How does a small helical protein hold on to a surface that is partly greasy and partly charged? The target here, a Mor transcription activator domain-containing protein from Gammaproteobacteria, offers a helix of small, nonpolar and aromatic residues flanked by acidic and basic side chains. A partner has to suit both chemistries at once.

The target sequence: MNIQTPAARSTDPIGSHLAADEINEDGSRHVQQALVAGYLEDAYKRGVIKRHRGVTSRELAAMYGEDRYMIARRLPELVTAKRAVQGPKEETRKCDISGRQCREWWPSERVMDLIDKGEA

The starting binder, a 90-residue minibinder: MKERVLKKILKQARQMGFVIKYLAEKYPSAEKIIRKARRLYRRKVRKLRRAIRKGMSEKELEKLLSEFRQLKKSFVKTFEEFIEEEEKNQ

The predicted pose of the binder on its target:
Amino acid sequence: MNIQTPAARSTDPIGSHLAADEINEDGSRHVQQALVAGYLEDAYKRGVIKRHRGVTSRELAAMYGEDRYMIARRLPELVTAKRAVQGPKEETRKCDISGRQCREWWPSERVMDLIDKGEA
Amino acid sequence: MKERVLKKILKQARQMGFVIKYLAEKYPSAEKIIRKARRLYRRKVRKLRRAIRKGMSEKELEKLLSEFRQLKKSFVKTFEEFIEEEEKNQ
């Protein structure tokens, strides 16, 4: 049995080649991950994200003037990297931007703990 | 207007700060590249603080915006080349 990474089984076979990173004007995938991680952290510091209320991807994109598709693509990658947490599938919230039920995102528990202690 | 240009500069500065912080934590092997970027970034931030305090001309602010954008672009290119080489050696 051949063990494949989940990314190789995406829904779009045309976009799954080895160099399938889509780099926009603001940088590579690594830099975009860093930006989105920073946005989540900053949103928590500002009190927009609370432990009981995260943000949707559209809300985060609107807050920081970013491309919503970039934000949406990077958030799952940050979850894999243990820098973000996505709310359970069945626990959605009405998004302030789209008006639709959307899952919420937070920085990781470790990041939120560090911010609460004044160490982040 | 000067206000619009200044807002763009502030966005670039904030973004670069987030990028440097995260990548320094996640990629200690890129320390030399990130240390250089942080030094250049801090110099640009000091220039920005002076611009806010003293009021630079619109032309000077446009130049500062271009410098921030170039710093980000150059860092991204250098960082990605480094990471690609690191991944080949694993």
């Amino acid at each position: 049995m051949n063990i494949q990474t989940p990314a190789a089984r995406s829904t779009d076979p045309i976009g799954s080649h080895l160099a399938a990173d889509e780099i926009n004007e603001d940088g590579s995938r690594h830099v975009q991950q860093a930006l989105v991680a920073g946005y989540l952290e900053d949103a928590y510091k500002r009190g927009v994200i609370k432990r009981h209320r995260g943000v949707t991807s559209r809300e985060l994109a609107a807050m920081y003037g970013e491309d919503r598709y970039m934000i949406a693509r990077r958030l799952p990658e940050l979850v894999t990297a243990k820098r973000a947490v996505q709310g359970p599938k069945e626990e959605t919230r009405k998004c302030d931007i789209s008006g639709r039920q959307c899952r919420e995102w937070w920085p990781s528990e470790r990041v939120m703990d560090l911010i609460d202690k004044g160490e982040a | 207007m000067k206000e619009r240009v200044l807002k763009k500069i502030l966005k670039q500065a904030r973004q670069m700060g987030f990028v440097i912080k995260y990548l320094a934590e996640k990629y200690p092997s890129a320390e030399k590249i990130i240390r250089k970027a942080r030094r250049l970034y801090r110099r640009k931030v000091r220039k920005l603080r002076r611009a806010i305090r003293k009021g630079m001309s619109e032309k000077e602010l446009e130049k500062l915006l271009s410098e921030f954008r170039q710093l980000k672009k150059s860092f991204v290119k250098t960082f990605e080349e480094f990471i690609e080489e690191e991944e080949k050696n694993q």

Every structure and binding effect described here is a computational prediction, not a measurement. Each trial makes one or more swaps in the working design, the best binder so far. Residues belong to the binder unless marked as the target's.

The first trial combines p.Arg14Gln, p.Leu23Ile and p.Phe79Tyr. In helix 1, Arg14 sits near the like charge of target Arg46 and Leu23 touches target Ala34, while Phe79 in helix 3 rests on target His30. Does predicted binding go up, go down or stay flat?

Down, by a lot. Tyr79 reaches target His30 and Val31, but Gln14 makes little contact and Ile23 none that lasts. The binder shifts, pulling Phe18 off target Asp42 and Val19 off target Val31, which probably outweighs any relief from repulsion.

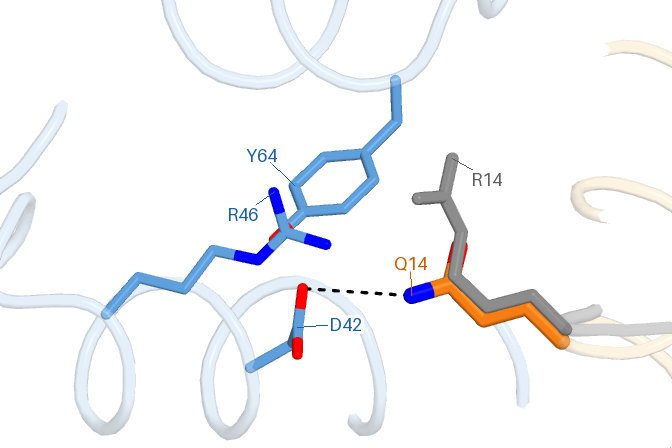
The p.Arg14Gln site with target Asp42, Arg46 and Tyr64, showing the old side chain in gray, the new one in orange and target residues in blue. The close-ups each come from a single predicted structure, whose polar contacts are dashed; the description keeps to bonds found in a majority of the models.

Glu87, near the end of helix 3, has no steady contact with the target. With p.Glu87Ile, is modelled binding tightened or loosened?

Greatly loosened, by the look of it, and the binder can no longer be placed reliably. The starting contacts do not explain why.

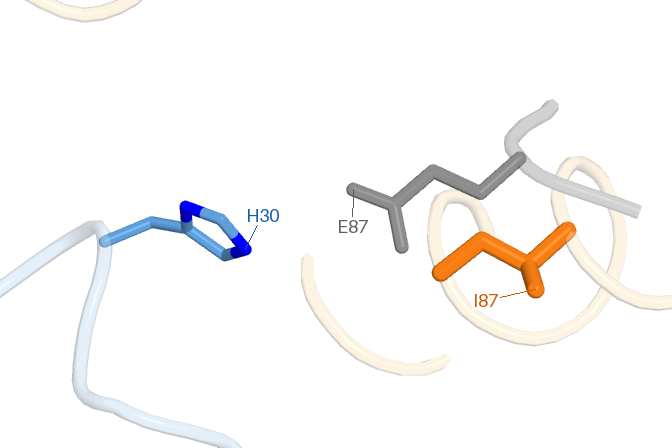
The p.Glu87Ile site beside target His30.

In helix 1, Gln15 touches target Leu35 and hydrogen-bonds to target Tyr39 and Glu66. Phe18 lies over target Gly38, Tyr39 and Asp42, and Val19 meets target Val31, Ala34 and Leu35. What do p.Gln15Phe, p.Phe18Asn and p.Val19Tyr together do to predicted affinity?

They lower it sharply, leaving no trustworthy arrangement. Plausibly, losing Gln15's hydrogen bonds, removing a ring from over a glycine and crowding position 19 spoil the central fit.

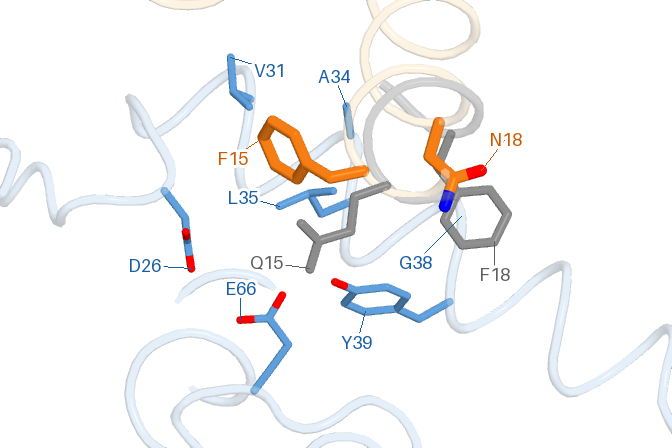
The p.Phe18Asn and p.Gln15Phe sites, overlaid on the earlier pose, with target Leu35, Gly38, Tyr39 and Glu66.

Suppose the working design acquires p.Gln15Tyr, replacing that same hydrogen-bonding amide, and p.Glu80Arg, replacing a helix 3 residue that touches and hydrogen-bonds to target Ser28. Which way would computed binding move?

Far downward, most likely, with no dependable binding geometry. A ring may fit poorly where the amide sat, and arginine cannot accept hydrogen bonds as glutamate does. Either could be responsible.

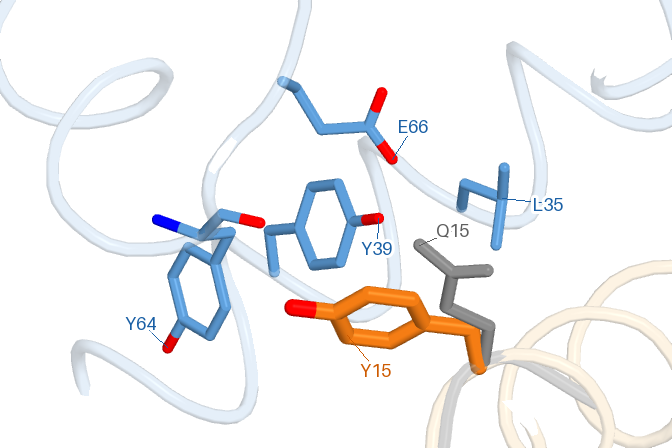
The p.Gln15Tyr site, overlaid on the earlier pose, with target Leu35, Tyr39, Tyr64 and Glu66.

Another variant carries p.Leu23Ile, p.Lys26His and p.Glu80Asn. Leu23 meets target Ala34, Lys26 grazes target Gln33 and Ala81, and Glu80 bonds to target Ser28. Is it expected to bind better or worse than the working design?

Much worse, and its placement is uncertain. Shorter, neutral asparagine may be a poor substitute for Glu80, though the other swaps could contribute.

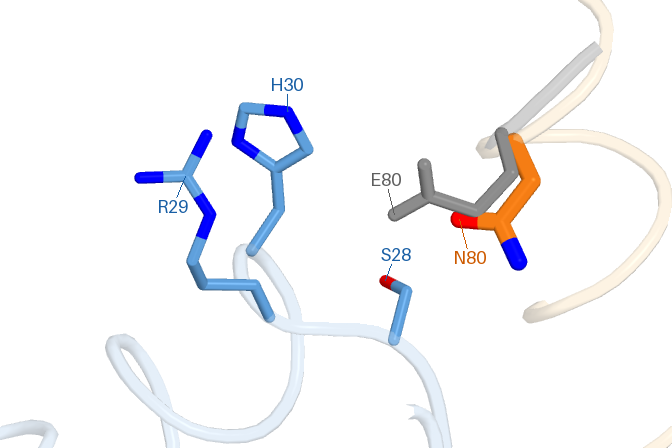
The p.Glu80Asn site, overlaid on the earlier pose, with target Ser28, Arg29 and His30.

Tyr27, in the loop after helix 1, hydrogen-bonds to target His30. Is the predicted effect of p.Tyr27Asp enhancing, neutral or detrimental?

Strongly detrimental, with no convincing complex. Aspartate is probably too short to take over the tyrosine's role, and it puts a charge where a ring was.

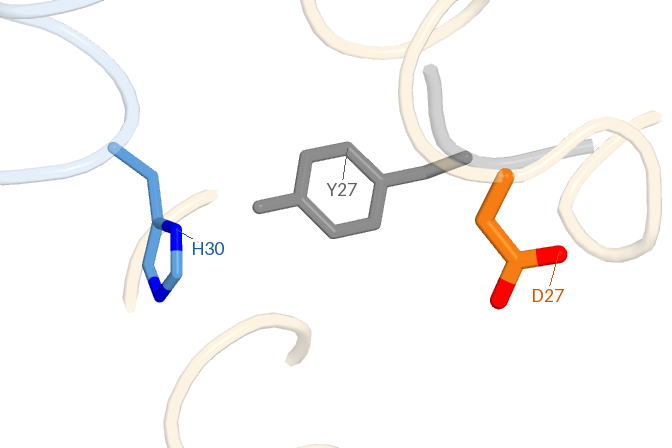
The p.Tyr27Asp site, overlaid on the earlier pose, with target His30.

In helix 1, Lys11 hydrogen-bonds to the backbone of target Gly65, and Glu25 forms a salt bridge with target Arg83. Do p.Lys11Arg and p.Glu25Ala send predicted binding up or down, or leave it flat?

Down, steeply. Arg11 keeps the backbone bond and pairs with target Glu66, while Gln15 loses its bond to that residue. Ala25 holds nothing, so the missing salt bridge to target Arg83 is a likely cost.

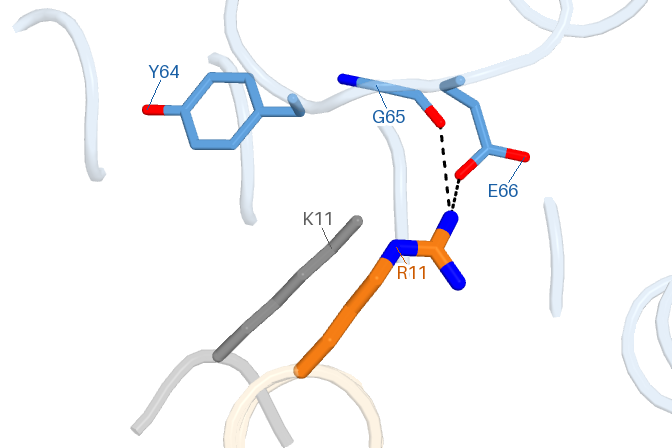
The p.Lys11Arg site with target Tyr64, Gly65 and Glu66.

Tyr22, in helix 1, nestles among target Ala34, Ala37, Leu78 and Arg83. In helix 3, Val76 touches target Val31 and Glu80 bonds to target Ser28. Do p.Tyr22Phe, p.Val76Leu and p.Glu80Ser tighten or loosen the modelled grip?

They appear to loosen it greatly. The binder slides: Phe22 lies on target Ala34 and Gly38, Leu76 on target Leu35, and Ser80 on target Gly27 with a bond to the backbone of target Ser28. Phe79 gains target Val31, but Lys11, Gln15 and Val19 all lose contacts, suggesting that helix 1 is poorly seated.

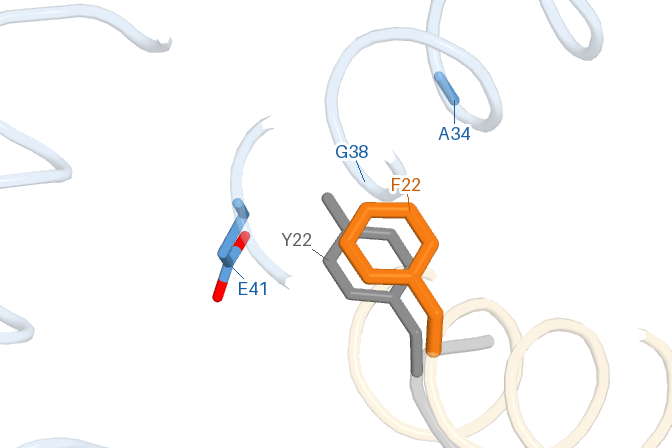
The p.Tyr22Phe site with target Ala34, Gly38 and Glu41, the old binder overlaid on the new pose.

Val19 faces target Val31, Ala34 and Leu35. What does p.Val19Ile do to computed affinity?

It raises it, and this variant becomes the working design. Ile19 stays against target Val31 and Leu35, although its contact with target Ala34 lapses, as does Lys11's backbone bond. The extra carbon may fill this nonpolar patch more snugly without the bulk of a ring.

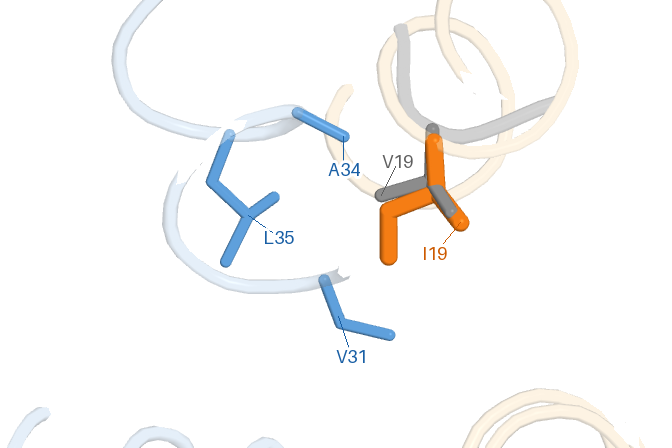
The p.Val19Ile site with target Val31, Ala34 and Leu35, the old binder overlaid on the new pose.

Glu62, in helix 3, has no lasting target contact, whereas Glu80 now bonds to the backbone of target Ser28. If the working design takes on p.Glu62Lys and p.Glu80Ala, where does predicted binding head?

Most likely a long way down, with no settled position on the target. Alanine's side chain cannot hydrogen-bond, which points to position 80, though the charge reversal at 62 is not cleared.

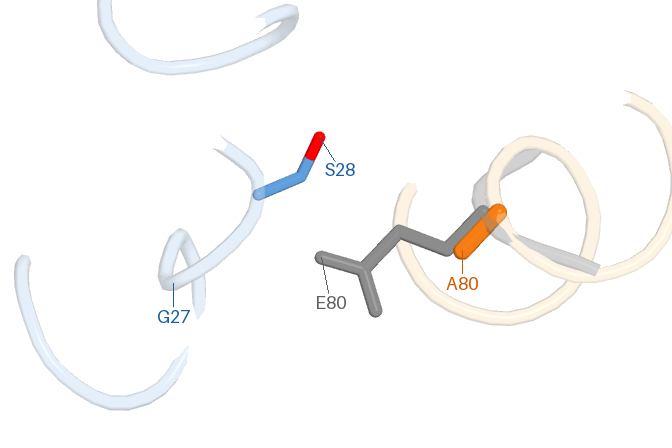
The p.Glu80Ala site, overlaid on the earlier pose, with target Gly27 and Ser28.

At this stage Leu23 only brushes target His30 and Ala34, Lys26 hydrogen-bonds to target Gln33, and Leu40 in helix 2 makes no steady target contact. Should a variant with p.Leu23Phe, p.Lys26Gln and p.Leu40Lys bind better or worse, as modelled?

Better, and all three swaps are carried forward. Neither Phe23 nor Lys40 holds the target, and Gln26 just grazes target Arg83. Lys21's like-charged neighbor changes from target Lys45 to target Arg83, and Phe79 leaves target His30. These contacts do not account for the gain.

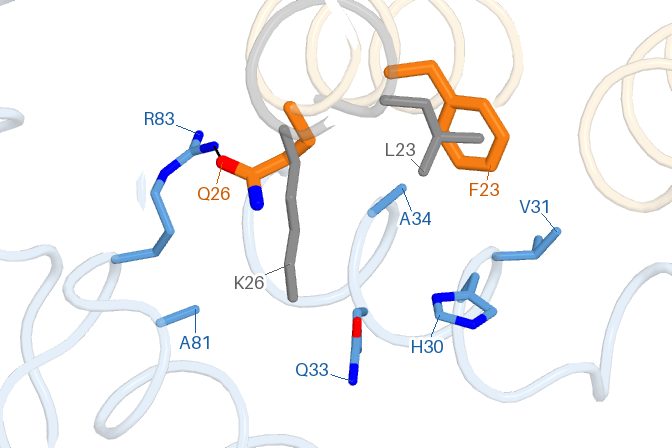
The p.Lys26Gln and p.Leu23Phe sites with target His30, Gln33, Ala34 and Arg83.

Arg14 remains near target Arg46, Lys21 forms a salt bridge with target Glu41 while lying near target Arg83, and Phe23 has no firm partner. Are p.Arg14Glu, p.Lys21Ala and p.Phe23Leu together predicted to be enhancing, neutral or detrimental?

Severely detrimental, and no reliable complex emerges. Lys21's salt bridge cannot survive the swap, and Glu14 might be repelled by target Asp42 even if target Arg46 attracts it.

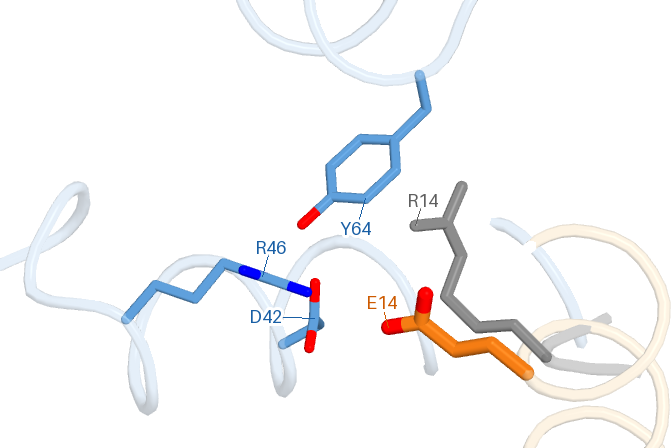
The p.Arg14Glu site, overlaid on the earlier pose, with target Asp42, Arg46 and Tyr64.

Next come p.Arg14Met, at the position facing target Arg46, and p.Val76Asn, at the one touching target Val31. Is computed binding up, down or flat?

Up, and both swaps join the working design. Met14 settles against target Tyr64, and Asn76 maintains the contact with target Val31. Replacing repulsion with nonpolar packing is a plausible benefit, one that glutamine and glutamate would supply less well, but the two swaps cannot be credited separately.

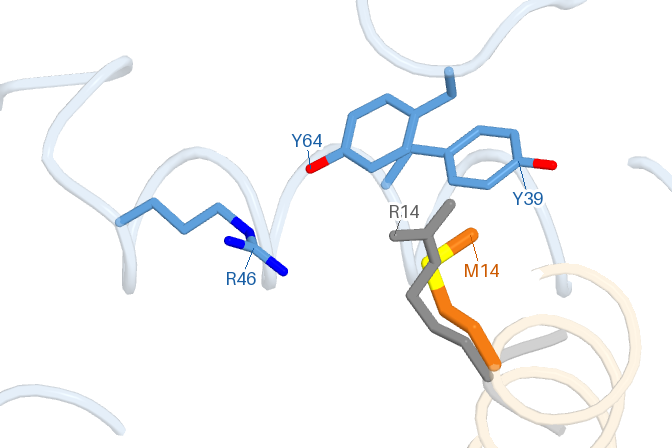
The p.Arg14Met site with target Tyr39, Arg46 and Tyr64.

Glu25 pairs with target Arg83 but also lies near the like charge of target Glu41, and Tyr27 now only skims target His30. With p.Glu25Leu and p.Tyr27Phe, is predicted binding tighter or looser?

Looser, it seems. Leu25 hardly reaches target Arg83, and Phe27 has no steady partner. Tyr22 gains a bond to target Gln33 and Phe23 meets target His30, but Lys21 nears target Lys45. The lost salt bridge, the lost hydroxyl or both may be to blame.

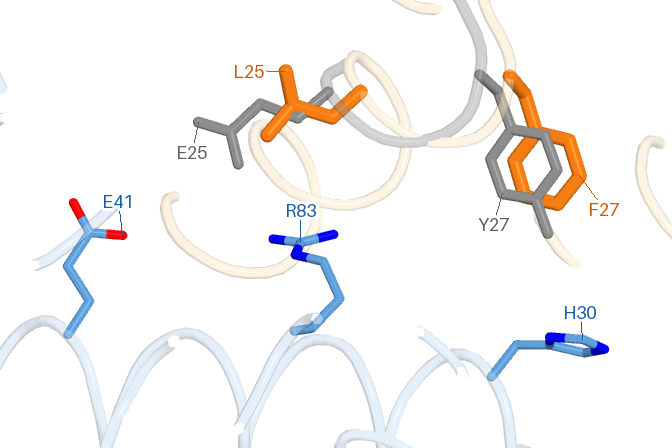
The p.Glu25Leu and p.Tyr27Phe sites with target His30, Glu41 and Arg83.

Ile83, in helix 3, leans on target His30, the residue that Tyr27 skims. What do p.Tyr27Phe and p.Ile83Phe do to expected affinity?

They lower it. Phe83 still meets target His30 and Phe27 again holds nothing, but the binder shifts and Glu80 loses a hydrogen bond to target Ser28. The larger side chain at 83 may nudge helix 3 aside, though the swap at 27 could matter too.

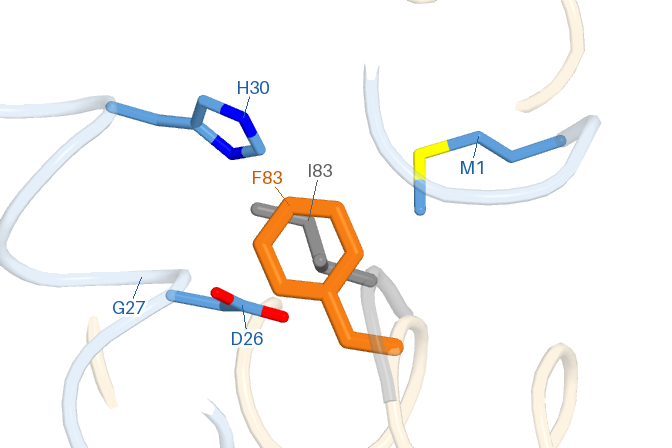
The p.Ile83Phe site with target Asp26, Gly27 and His30, the old binder overlaid on the new pose.

Phe18 covers target Gly38, Tyr39 and Asp42, and Glu25 pairs with target Arg83. Glu80 bonds to both the backbone and side chain of target Ser28 and touches target Val31. Were the working design to acquire p.Phe18Pro, p.Glu25Asp and p.Glu80Tyr, which way would modelled binding move?

Sharply downward, in all likelihood, with no credible docking. Proline tends to break helices, aspartate has less reach, and tyrosine lacks the carboxylate, so there are several possible causes.

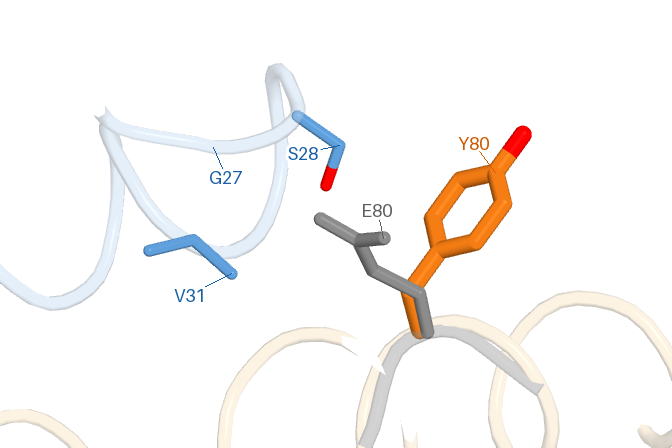
The p.Glu80Tyr site, overlaid on the earlier pose, with target Gly27, Ser28 and Val31.

Tyr22 is surrounded by target Gln33, Ala34, Ala37, Leu78 and Arg83, while Asn76 touches target Val31. Is a variant with p.Tyr22Val and p.Asn76Tyr predicted to bind better or worse?

Far worse, and in a different orientation. Val22 ends up on target Leu35, Gly38 and Tyr39, and Tyr76 on target Val31 and Leu35. Valine is probably too small to fill the tyrosine's place, and extra bulk at 76 may also displace the binder.

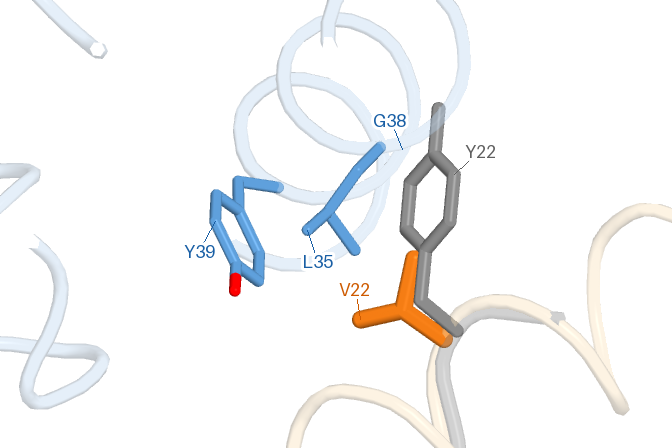
The p.Tyr22Val site with target Leu35, Gly38 and Tyr39, the old binder overlaid on the new pose.

Lys11 now hydrogen-bonds to the backbone of target Tyr64 and Gly65. On its own, is p.Lys11Arg enhancing, neutral or detrimental to predicted affinity?

About neutral, so lysine stays. Arg11 keeps those bonds, touches target Leu18 and pairs with target Glu66, while Lys72 pairs with target Glu25. Exposed salt bridges may add little because water competes for them. The result also hints that p.Glu25Ala drove the earlier loss, although the working design has since changed.

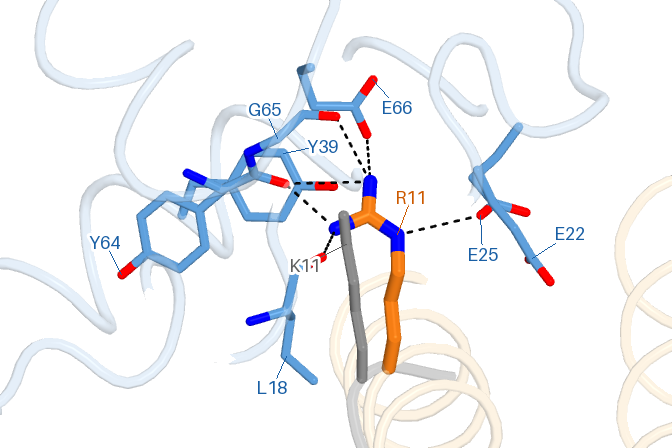
The p.Lys11Arg site with target Leu18, Tyr64, Gly65 and Glu66.

The best design overall carries p.Arg14Met, p.Val19Ile, p.Leu23Phe, p.Lys26Gln, p.Leu40Lys and p.Val76Asn. It is predicted to bind far better than the starting binder, with a confidently modelled interface.

Its sequence: MKERVLKKILKQAMQMGFIIKYFAEQYPSAEKIIRKARRKYRRKVRKLRRAIRKGMSEKELEKLLSEFRQLKKSFNKTFEEFIEEEEKNQ

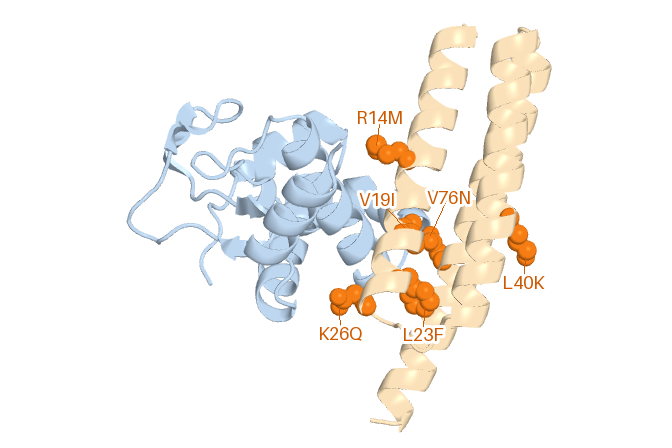
The whole final complex, with the target in pale blue, the binder in pale orange and side chains that differ from the start as orange spheres.

What, then, does this target want? The predictions favor a nonpolar and aromatic stripe along helix 1: methionine at 14 against target Tyr64, phenylalanine at 18 over target Gly38, isoleucine at 19 against target Val31 and Leu35, and tyrosine at 22 reaching from target Ala34 to Leu78. Polar residues frame it. Lysine or arginine at 11 holds the backbone at target Tyr64 and Gly65, Gln15 bonds to target Tyr39 and Glu66, Lys21 pairs with target Glu41, and Glu25 and Gln26 engage target Arg83.

On helix 3, they favor a compact side chain at 76 beside target Val31, glutamate at 80 for target Ser28, and Ile83 and Glu87 at target His30, which Glu87 hydrogen-bonds to in the final model.

They disfavor aspartate at 27 and isoleucine at 87, each costly alone. On the weaker evidence of combined swaps, they also argue against rings at 15, 19, 76 or 83, proline in helix 1, and replacing Phe18, Lys21, Tyr22, Glu25, Tyr27 or Glu80.